A minibinder for the tRNA methyltransferase MnmD

The binder covers a surface of the bacterial enzyme MnmD, tRNA (5-methylaminomethyl-2-thiouridine)(34)-methyltransferase, that is made of strands, flanking helices and connecting loops. Aromatic and aliphatic side chains lie there among polar and charged ones.

The target sequence is MWRVLETGFGFGLNFLTTWAAWRADPARPRLLHFVSCEAFPVSADDLMRSLQGHGELEPLARALHAQYWGLLPGVHRLAFEGGQVLLTLYIGDAQAMLRLQQPVADAVYLDGFSPQANPELWDVHTLKAVARCCRRGTRLATW

The starting binder, of 64 residues, is MSKKQKKLEEKLSKILGKKVKIVAVISKDVKPELKPSFSFESPFKKLLEKMKKENKDIFEIQID

Structure prediction before any mutation:
Amino acid sequence: MWRVLETGFGFGLNFLTTWAAWRADPARPRLLHFVSCEAFPVSADDLMRSLQGHGELEPLARALHAQYWGLLPGVHRLAFEGGQVLLTLYIGDAQAMLRLQQPVADAVYLDGFSPQANPELWDVHTLKAVARCCRRGTRLATW
Amino acid sequence: MSKKQKKLEEKLSKILGKKVKIVAVISKDVKPELKPSFSFESPFKKLLEKMKKENKDIFEIQID
């Protein structure tokens, strides 16, 4: 199972690209679980507009859009590919949600923790909450 | 390993309370400074395509 954690869902681009990679990989595990946090979810219309120009992702974006509603504060689970792809959205403060839920992560997208940015701008509390979700061998990507 | 990479390791290790190592740096020149070792190489493949458009390096970090 690929267990992926992301610290900000935004327009869902990292989820969609991860899902596309899972579909294309003949050595993929049977299950993909993508967990992401978002305090201020974008509207469904803005989500679709942001994915214009990513034509290879369009079928996946339409599937996401079909379930992208009712995102009140709390935990939401959206299922795709007959249950083989699970998106879990924590709608709320990332630090608070991660401290409460403590999902186990095999891979982490650290959006907002750029090595080029001043580290004083990093949300240290969110990083500490992410650390509790990590295990020996967990891989993280930052950019 | 550059001074930037070493500073990233030190900062992340301190904040996370865990020892970390940069295991790959992937750039638009397609020759990583370190040999990649991904348990999820396929998920990060699409991230690499995105970052090439933005002319950004990707740092892959492992929890030890």

The binder's first helix lies against target Trp122 and Leu127, its second crosses target Trp2, Tyr109 and Trp143, and its second strand forms backbone hydrogen bonds along target Gly137 to Thr142. All structures and effects described here are model predictions, untested by experiment. Each design alters the best binder so far, called the working design, and is compared with it.

F40L with F59W is predicted to preserve affinity. Binder position 40, in the second helix, loses its contact with target Trp2, while the new tryptophan in the second strand still packs against target Pro115 and keeps the backbone bond to Thr142. Neither change is kept.

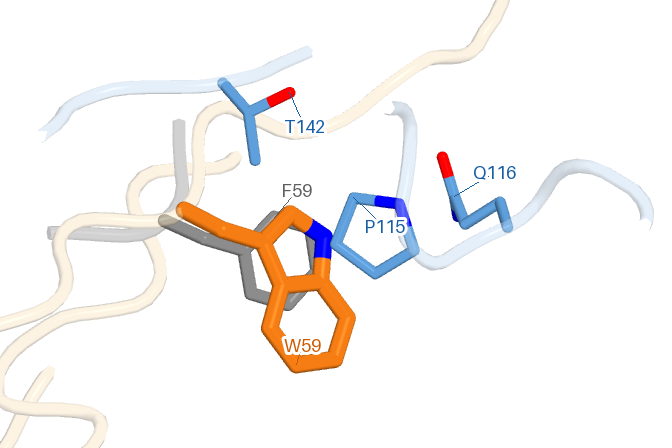
F59W beside target Pro115, Gln116 and Thr142, with the old side chain gray, the new one orange and target residues blue. In every panel, a dashed line is a polar contact in that particular model; the text goes by what most predictions agree on, which may be fewer bonds.

The predicted affinity conferred by L47Q and I63Y falls far below that of the working design. Binder Leu47 originally rests on target Tyr109, and Ile63 sits among target Cys134, Arg135, Thr138 and Leu140. The variant cannot be placed reliably, so a polar amide at the first site, a bulky ring at the second, or both could be responsible.

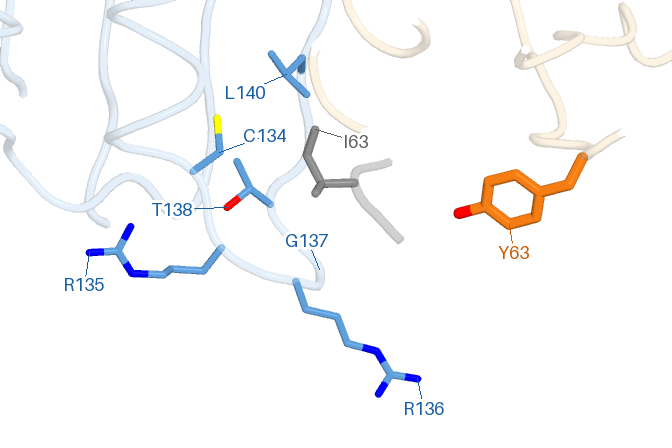
I63Y laid onto the earlier pose, near target Cys134, Thr138 and Leu140.

F40N leaves the binder about as sticky toward the target in the model. The contact with target Trp2 disappears again, while binder Pro43 gains target Ala107 and binder Asp57 hydrogen-bonds to target Gln116. The ring at position 40 seems dispensable here, and the starting sequence stays in place.

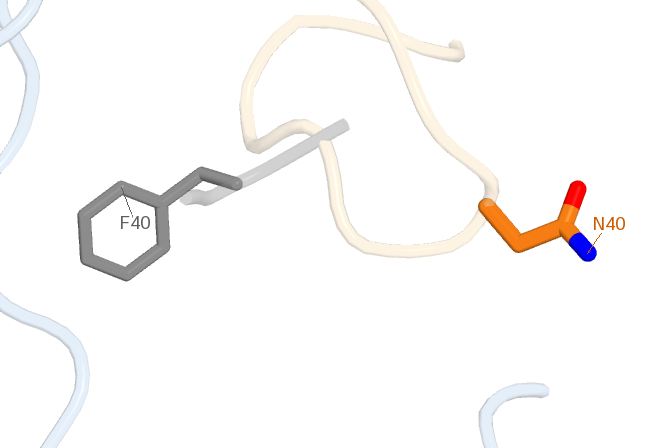
F40N, with the old binder laid onto the new pose and no target residue near enough to draw.

With K18M, L47A and M51S, the complex is expected to be about as stable as before. Binder Met18, in a loop, adds target Cys134 to the lysine's contact with Ala131, but the shortened second-helix residues let go of target Tyr109 and Trp143. Binder Pro43 now reaches that tyrosine, so gains may offset losses. The set is not retained.

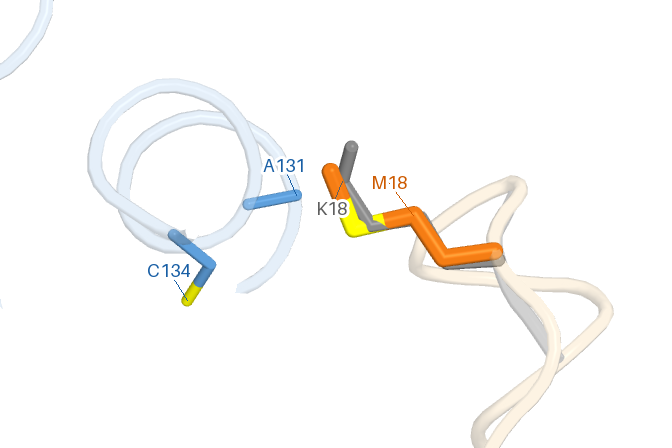
K18M beside target Ala131 and Cys134.

When L16A is introduced, the predicted complex is weaker, and its arrangement becomes uncertain. Binder Leu16 packs from the first helix against target Leu127 and Ala131. A lone methyl group is probably too short to fill this nonpolar space.

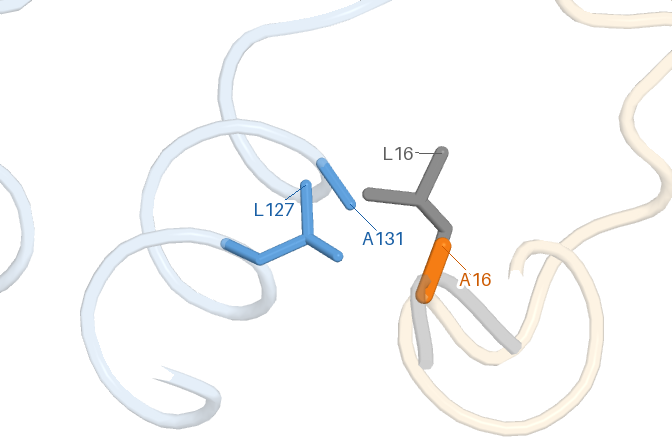
L16A beside target Leu127 and Ala131.

The S42R, P43M and I63V variant wins on predicted affinity. Where binder Ser42 only grazes target Trp2, arginine packs against it, forms a salt bridge with target Asp25 and hydrogen-bonds to the backbone of Ala27. Binder Met43 spans target Trp2 and Ala107, and the smaller Val63 keeps the strand's backbone bonds while losing target Arg135. The arginine's new partners offer a plausible explanation, but no change is tested alone. All three enter the working design.

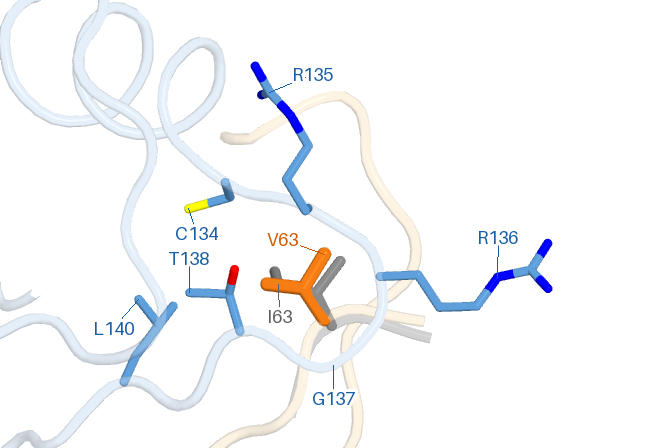
I63V near target Cys134, Thr138 and Leu140.

F44M is predicted to reduce affinity. From the second helix, binder Phe44 now covers target Ala107, Val108, Tyr109 and Ala141, whereas methionine reaches only the last two. A flexible chain apparently cannot replace the flat ring on this nonpolar patch.

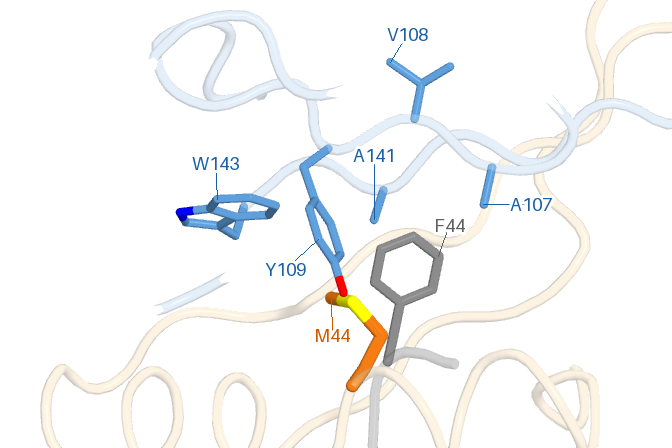
F44M among target Ala107, Val108, Tyr109 and Ala141.

The computed affinity with S37E and D64E roughly equals that of the working design. Binder position 37, in a loop, loses a marginal contact with target Arg139, and the terminal residue still only brushes target Arg136. Neither glutamate finds a salt bridge, and neither is kept.

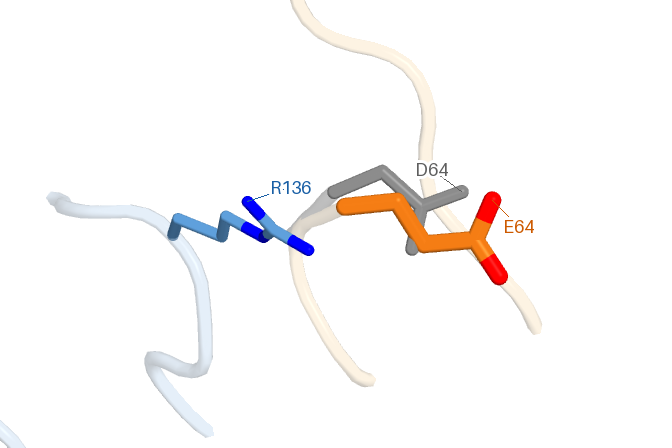
D64E near target Arg136.

F44L makes the binder less sticky toward the target in the model. Of the phenylalanine's target partners, leucine holds only Tyr109, and new contacts elsewhere do not make up the difference. Hydrophobicity alone seems insufficient at this position.

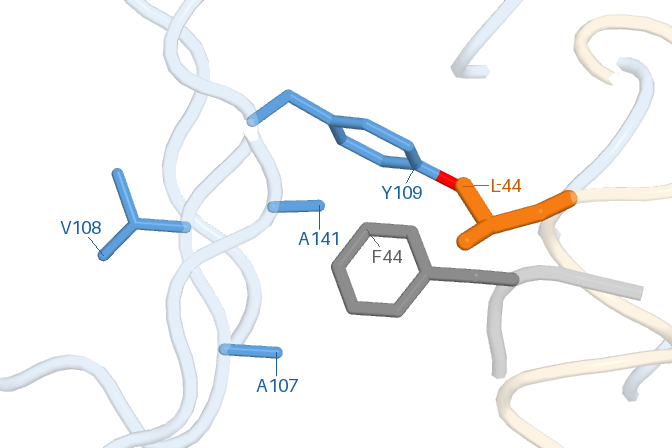
F44L with target Ala107, Val108, Tyr109 and Ala141.

If the binder acquires K18L, S37W and M51N, the complex is expected to be less stable. Binder Trp37 gains a broad patch that includes target Trp2, Ala21 and Trp22. However, binder Leu18 loses target Cys134, Met43 loses Trp2 and Ala107, and both Asn51 and Leu47 are left without target Trp143. The large ring may be displacing useful contacts, though its effect is not isolated.

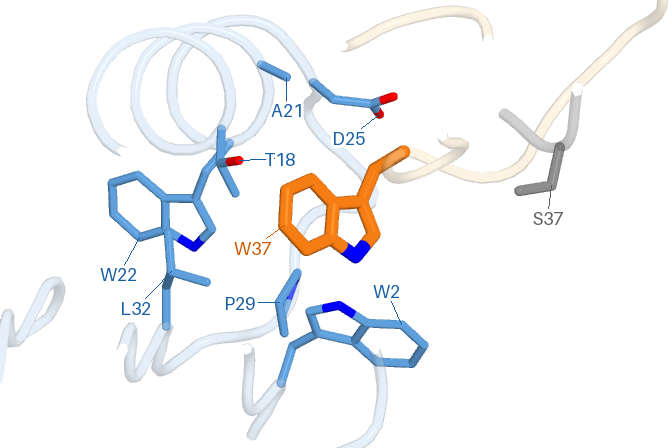
S37W near target Trp2, Ala21 and Trp22, with the old binder laid onto the new pose.

With F40R, the modelled complex is weaker. Binder Phe40, which by now rests on target Ala141, gives way to an arginine lying on target Trp2. Binder Glu41 gains a salt bridge to target Arg139, but Met43, Lys46 and Leu47 each lose a contact. Since this position accepted smaller neutral residues earlier, the long charged chain may be unsettling the helix's fit.

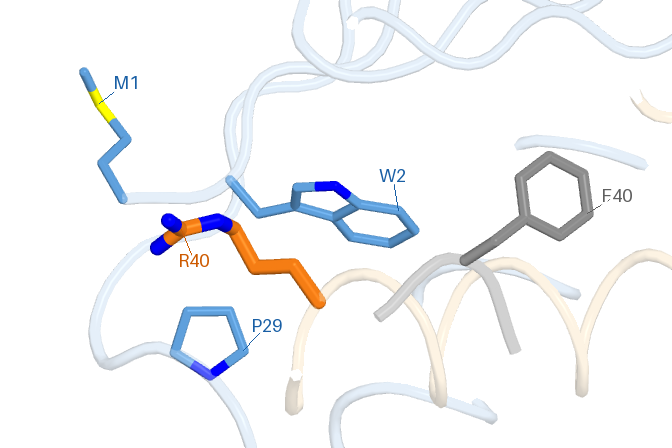
F40R near target Met1, Trp2 and Pro29, with the old binder laid onto the new pose.

Against the working design, the E60L variant ties on predicted affinity. The binder's second strand trades a salt bridge with target Arg139 for packing against Ala141. Either the bridge contributes little or the nonpolar contact compensates, and the glutamate stays.

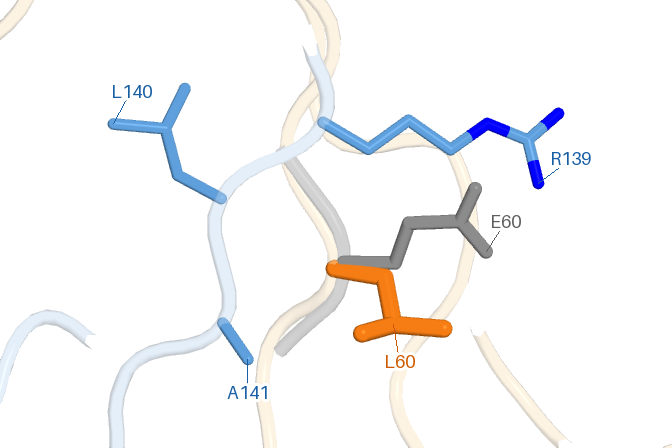
E60L beside target Arg139, Leu140 and Ala141.

Together, V23I, F40L and Q62D are predicted to lower affinity. Binder Ile23, in the first strand, packs more closely on target Arg139. Binder Asp62 replaces the glutamine's hydrogen bond to that arginine with a salt bridge but loses target Gly137, and Leu40 loses target Ala141. The added charge pair evidently does not outweigh the costs.

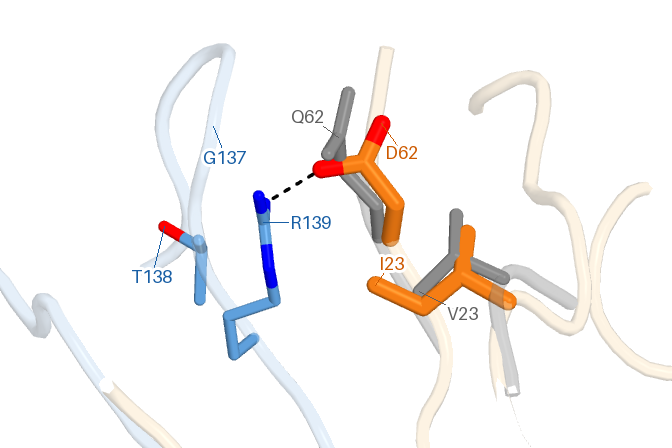
Q62D and V23I near target Gly137, Thr138 and Arg139.

The expected affinity with I15W and F59S trails far behind that of the working design, and no dependable placement emerges. Binder Ile15 normally fits against target Trp122, Val124 and Leu127, where tryptophan may be too large. Serine, meanwhile, lacks the ring with which binder Phe59 covers target Pro115. Either could account for the loss.

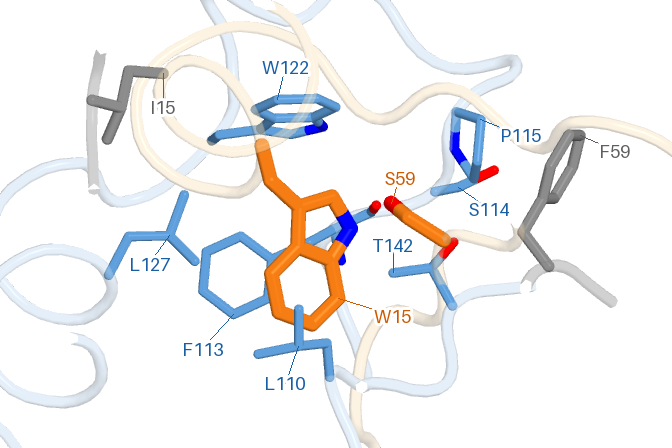
I15W and F59S laid onto the earlier pose, near target Pro115, Trp122, Leu127 and Thr142.

D64Q renders the binder stickier toward the target in the model. The terminal glutamine, like the aspartate before it, scarcely meets target Arg136. The change removes a negative charge, but the contacts do not explain the gain. Gln64 joins the working design.

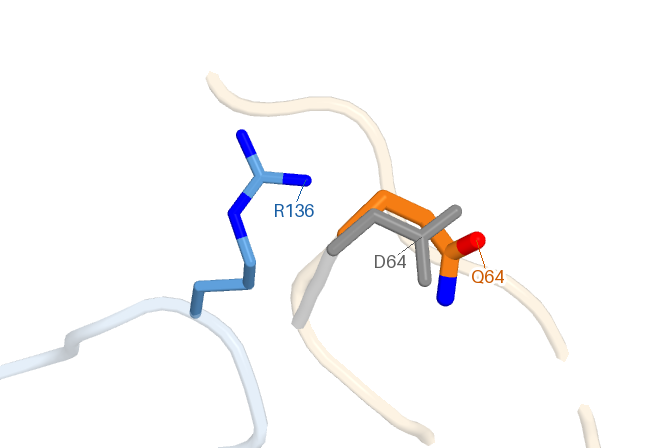
D64Q near target Arg136.

Given I15M, S37M and F59I, the complex is expected to be less stable. Binder Met15 keeps the isoleucine's partners, Met37 merely skims target Ala27, and Ile59 packs on target Pro115 and Thr142. The losses appear elsewhere, as binder Leu8, Arg42 and Phe44 part from target Trp122, Trp2 and Ala107, respectively. This suggests a shift in fit that cannot be assigned to one change.

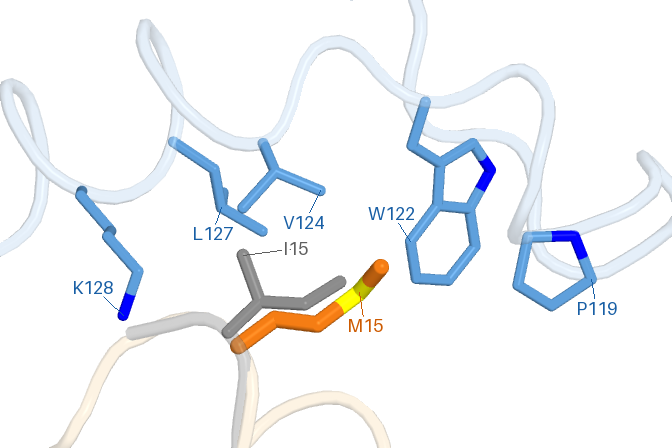
I15M near target Trp122, Val124 and Leu127.

When K18F, L47T and Q64L are introduced, the predicted complex is weaker. Binder positions 18 and 64 keep much the same contacts, but Thr47 loses the leucine's packing on target Tyr109 and Trp143. That loss may matter, although alanine was tolerated here in an earlier combination, and the favorable Gln64 is also gone.

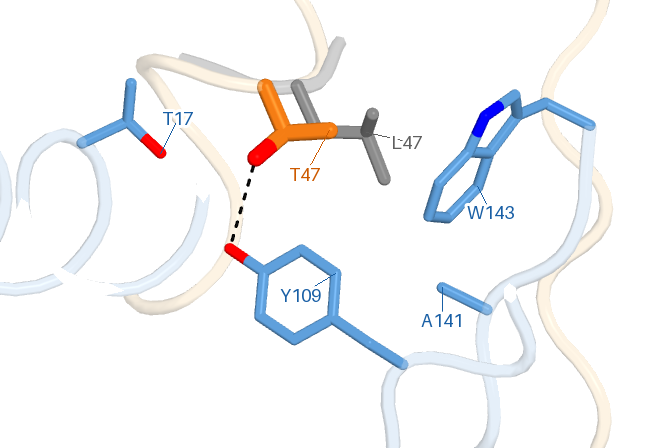
L47T near target Thr17, Tyr109 and Trp143.

The L12V, F44W and Q62Y variant loses heavily on predicted affinity. Binder Val12 still meets target Trp122, Trp44 exchanges target Val108 for Arg139, and Tyr62 loses target Gly137. Binder Arg42 and Val63 also shed contacts. The larger rings may be disturbing both the helix and the strand, though the blame cannot be divided.

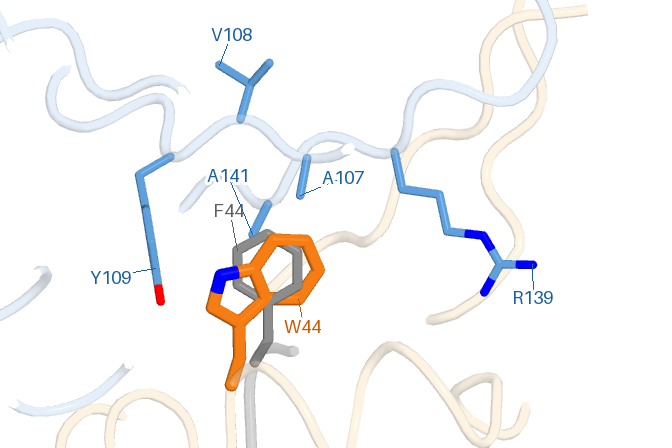
F44W among target Ala107, Val108, Tyr109, Arg139 and Ala141.

L16M with K50R is predicted to enhance affinity. Binder Met16 retains the packing on target Leu127 and Ala131. In the second helix, Arg50 lies against target Leu13, which the lysine hardly reaches, and hydrogen-bonds to target Asn14. Binder Lys18 also trades packing for hydrogen bonding to the target backbone at Cys134. The new polar bonds may explain the gain, and both changes are kept.

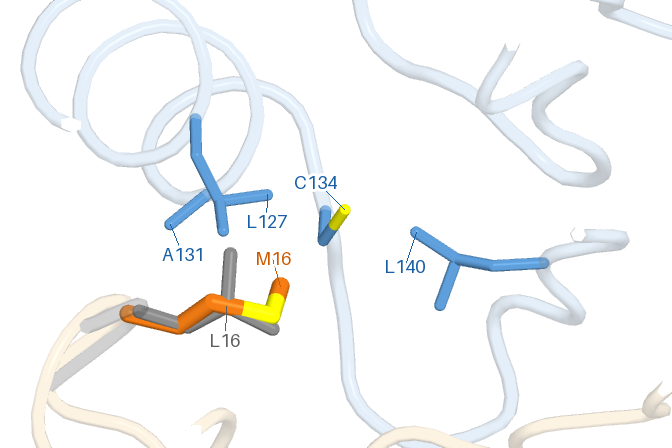
L16M near target Leu127, Ala131, Cys134 and Leu140.

This design is the best overall. It carries L16M, S42R, P43M, K50R, I63V and D64Q, and its predicted affinity is far above that of the starting binder, with a confidently modelled interface.

The final sequence is MSKKQKKLEEKLSKIMGKKVKIVAVISKDVKPELKPSFSFERMFKKLLERMKKENKDIFEIQVQ

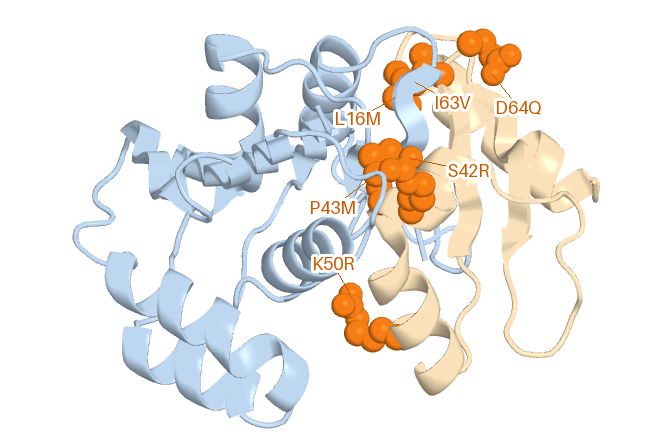
The final complex, with the target pale blue, the binder pale orange and side chains that differ from the start as orange spheres.

The predictions favor a binder that pairs a strand with target Gly137 to Thr142 and packs nonpolar side chains on either side. The clearest preference is for phenylalanine at binder position 44, over target Ala107 to Tyr109. Position 16 suits leucine or methionine against target Leu127, and the best design keeps aliphatic residues at 15, 43, 47 and 63 and an aromatic ring at 59. Arginines at 42 and 50, reaching target Asp25 and Asn14, appear in improved combinations, and glutamine is preferred to aspartate at 64.

The same predictions argue against alanine at 16, arginine at 40 and methionine or leucine at 44. Large rings at 15, 37, 62 and 63, or tryptophan at 44, warrant caution, although each is seen only alongside other changes. Added acidic residues near the target's arginines bring no predicted benefit in these designs.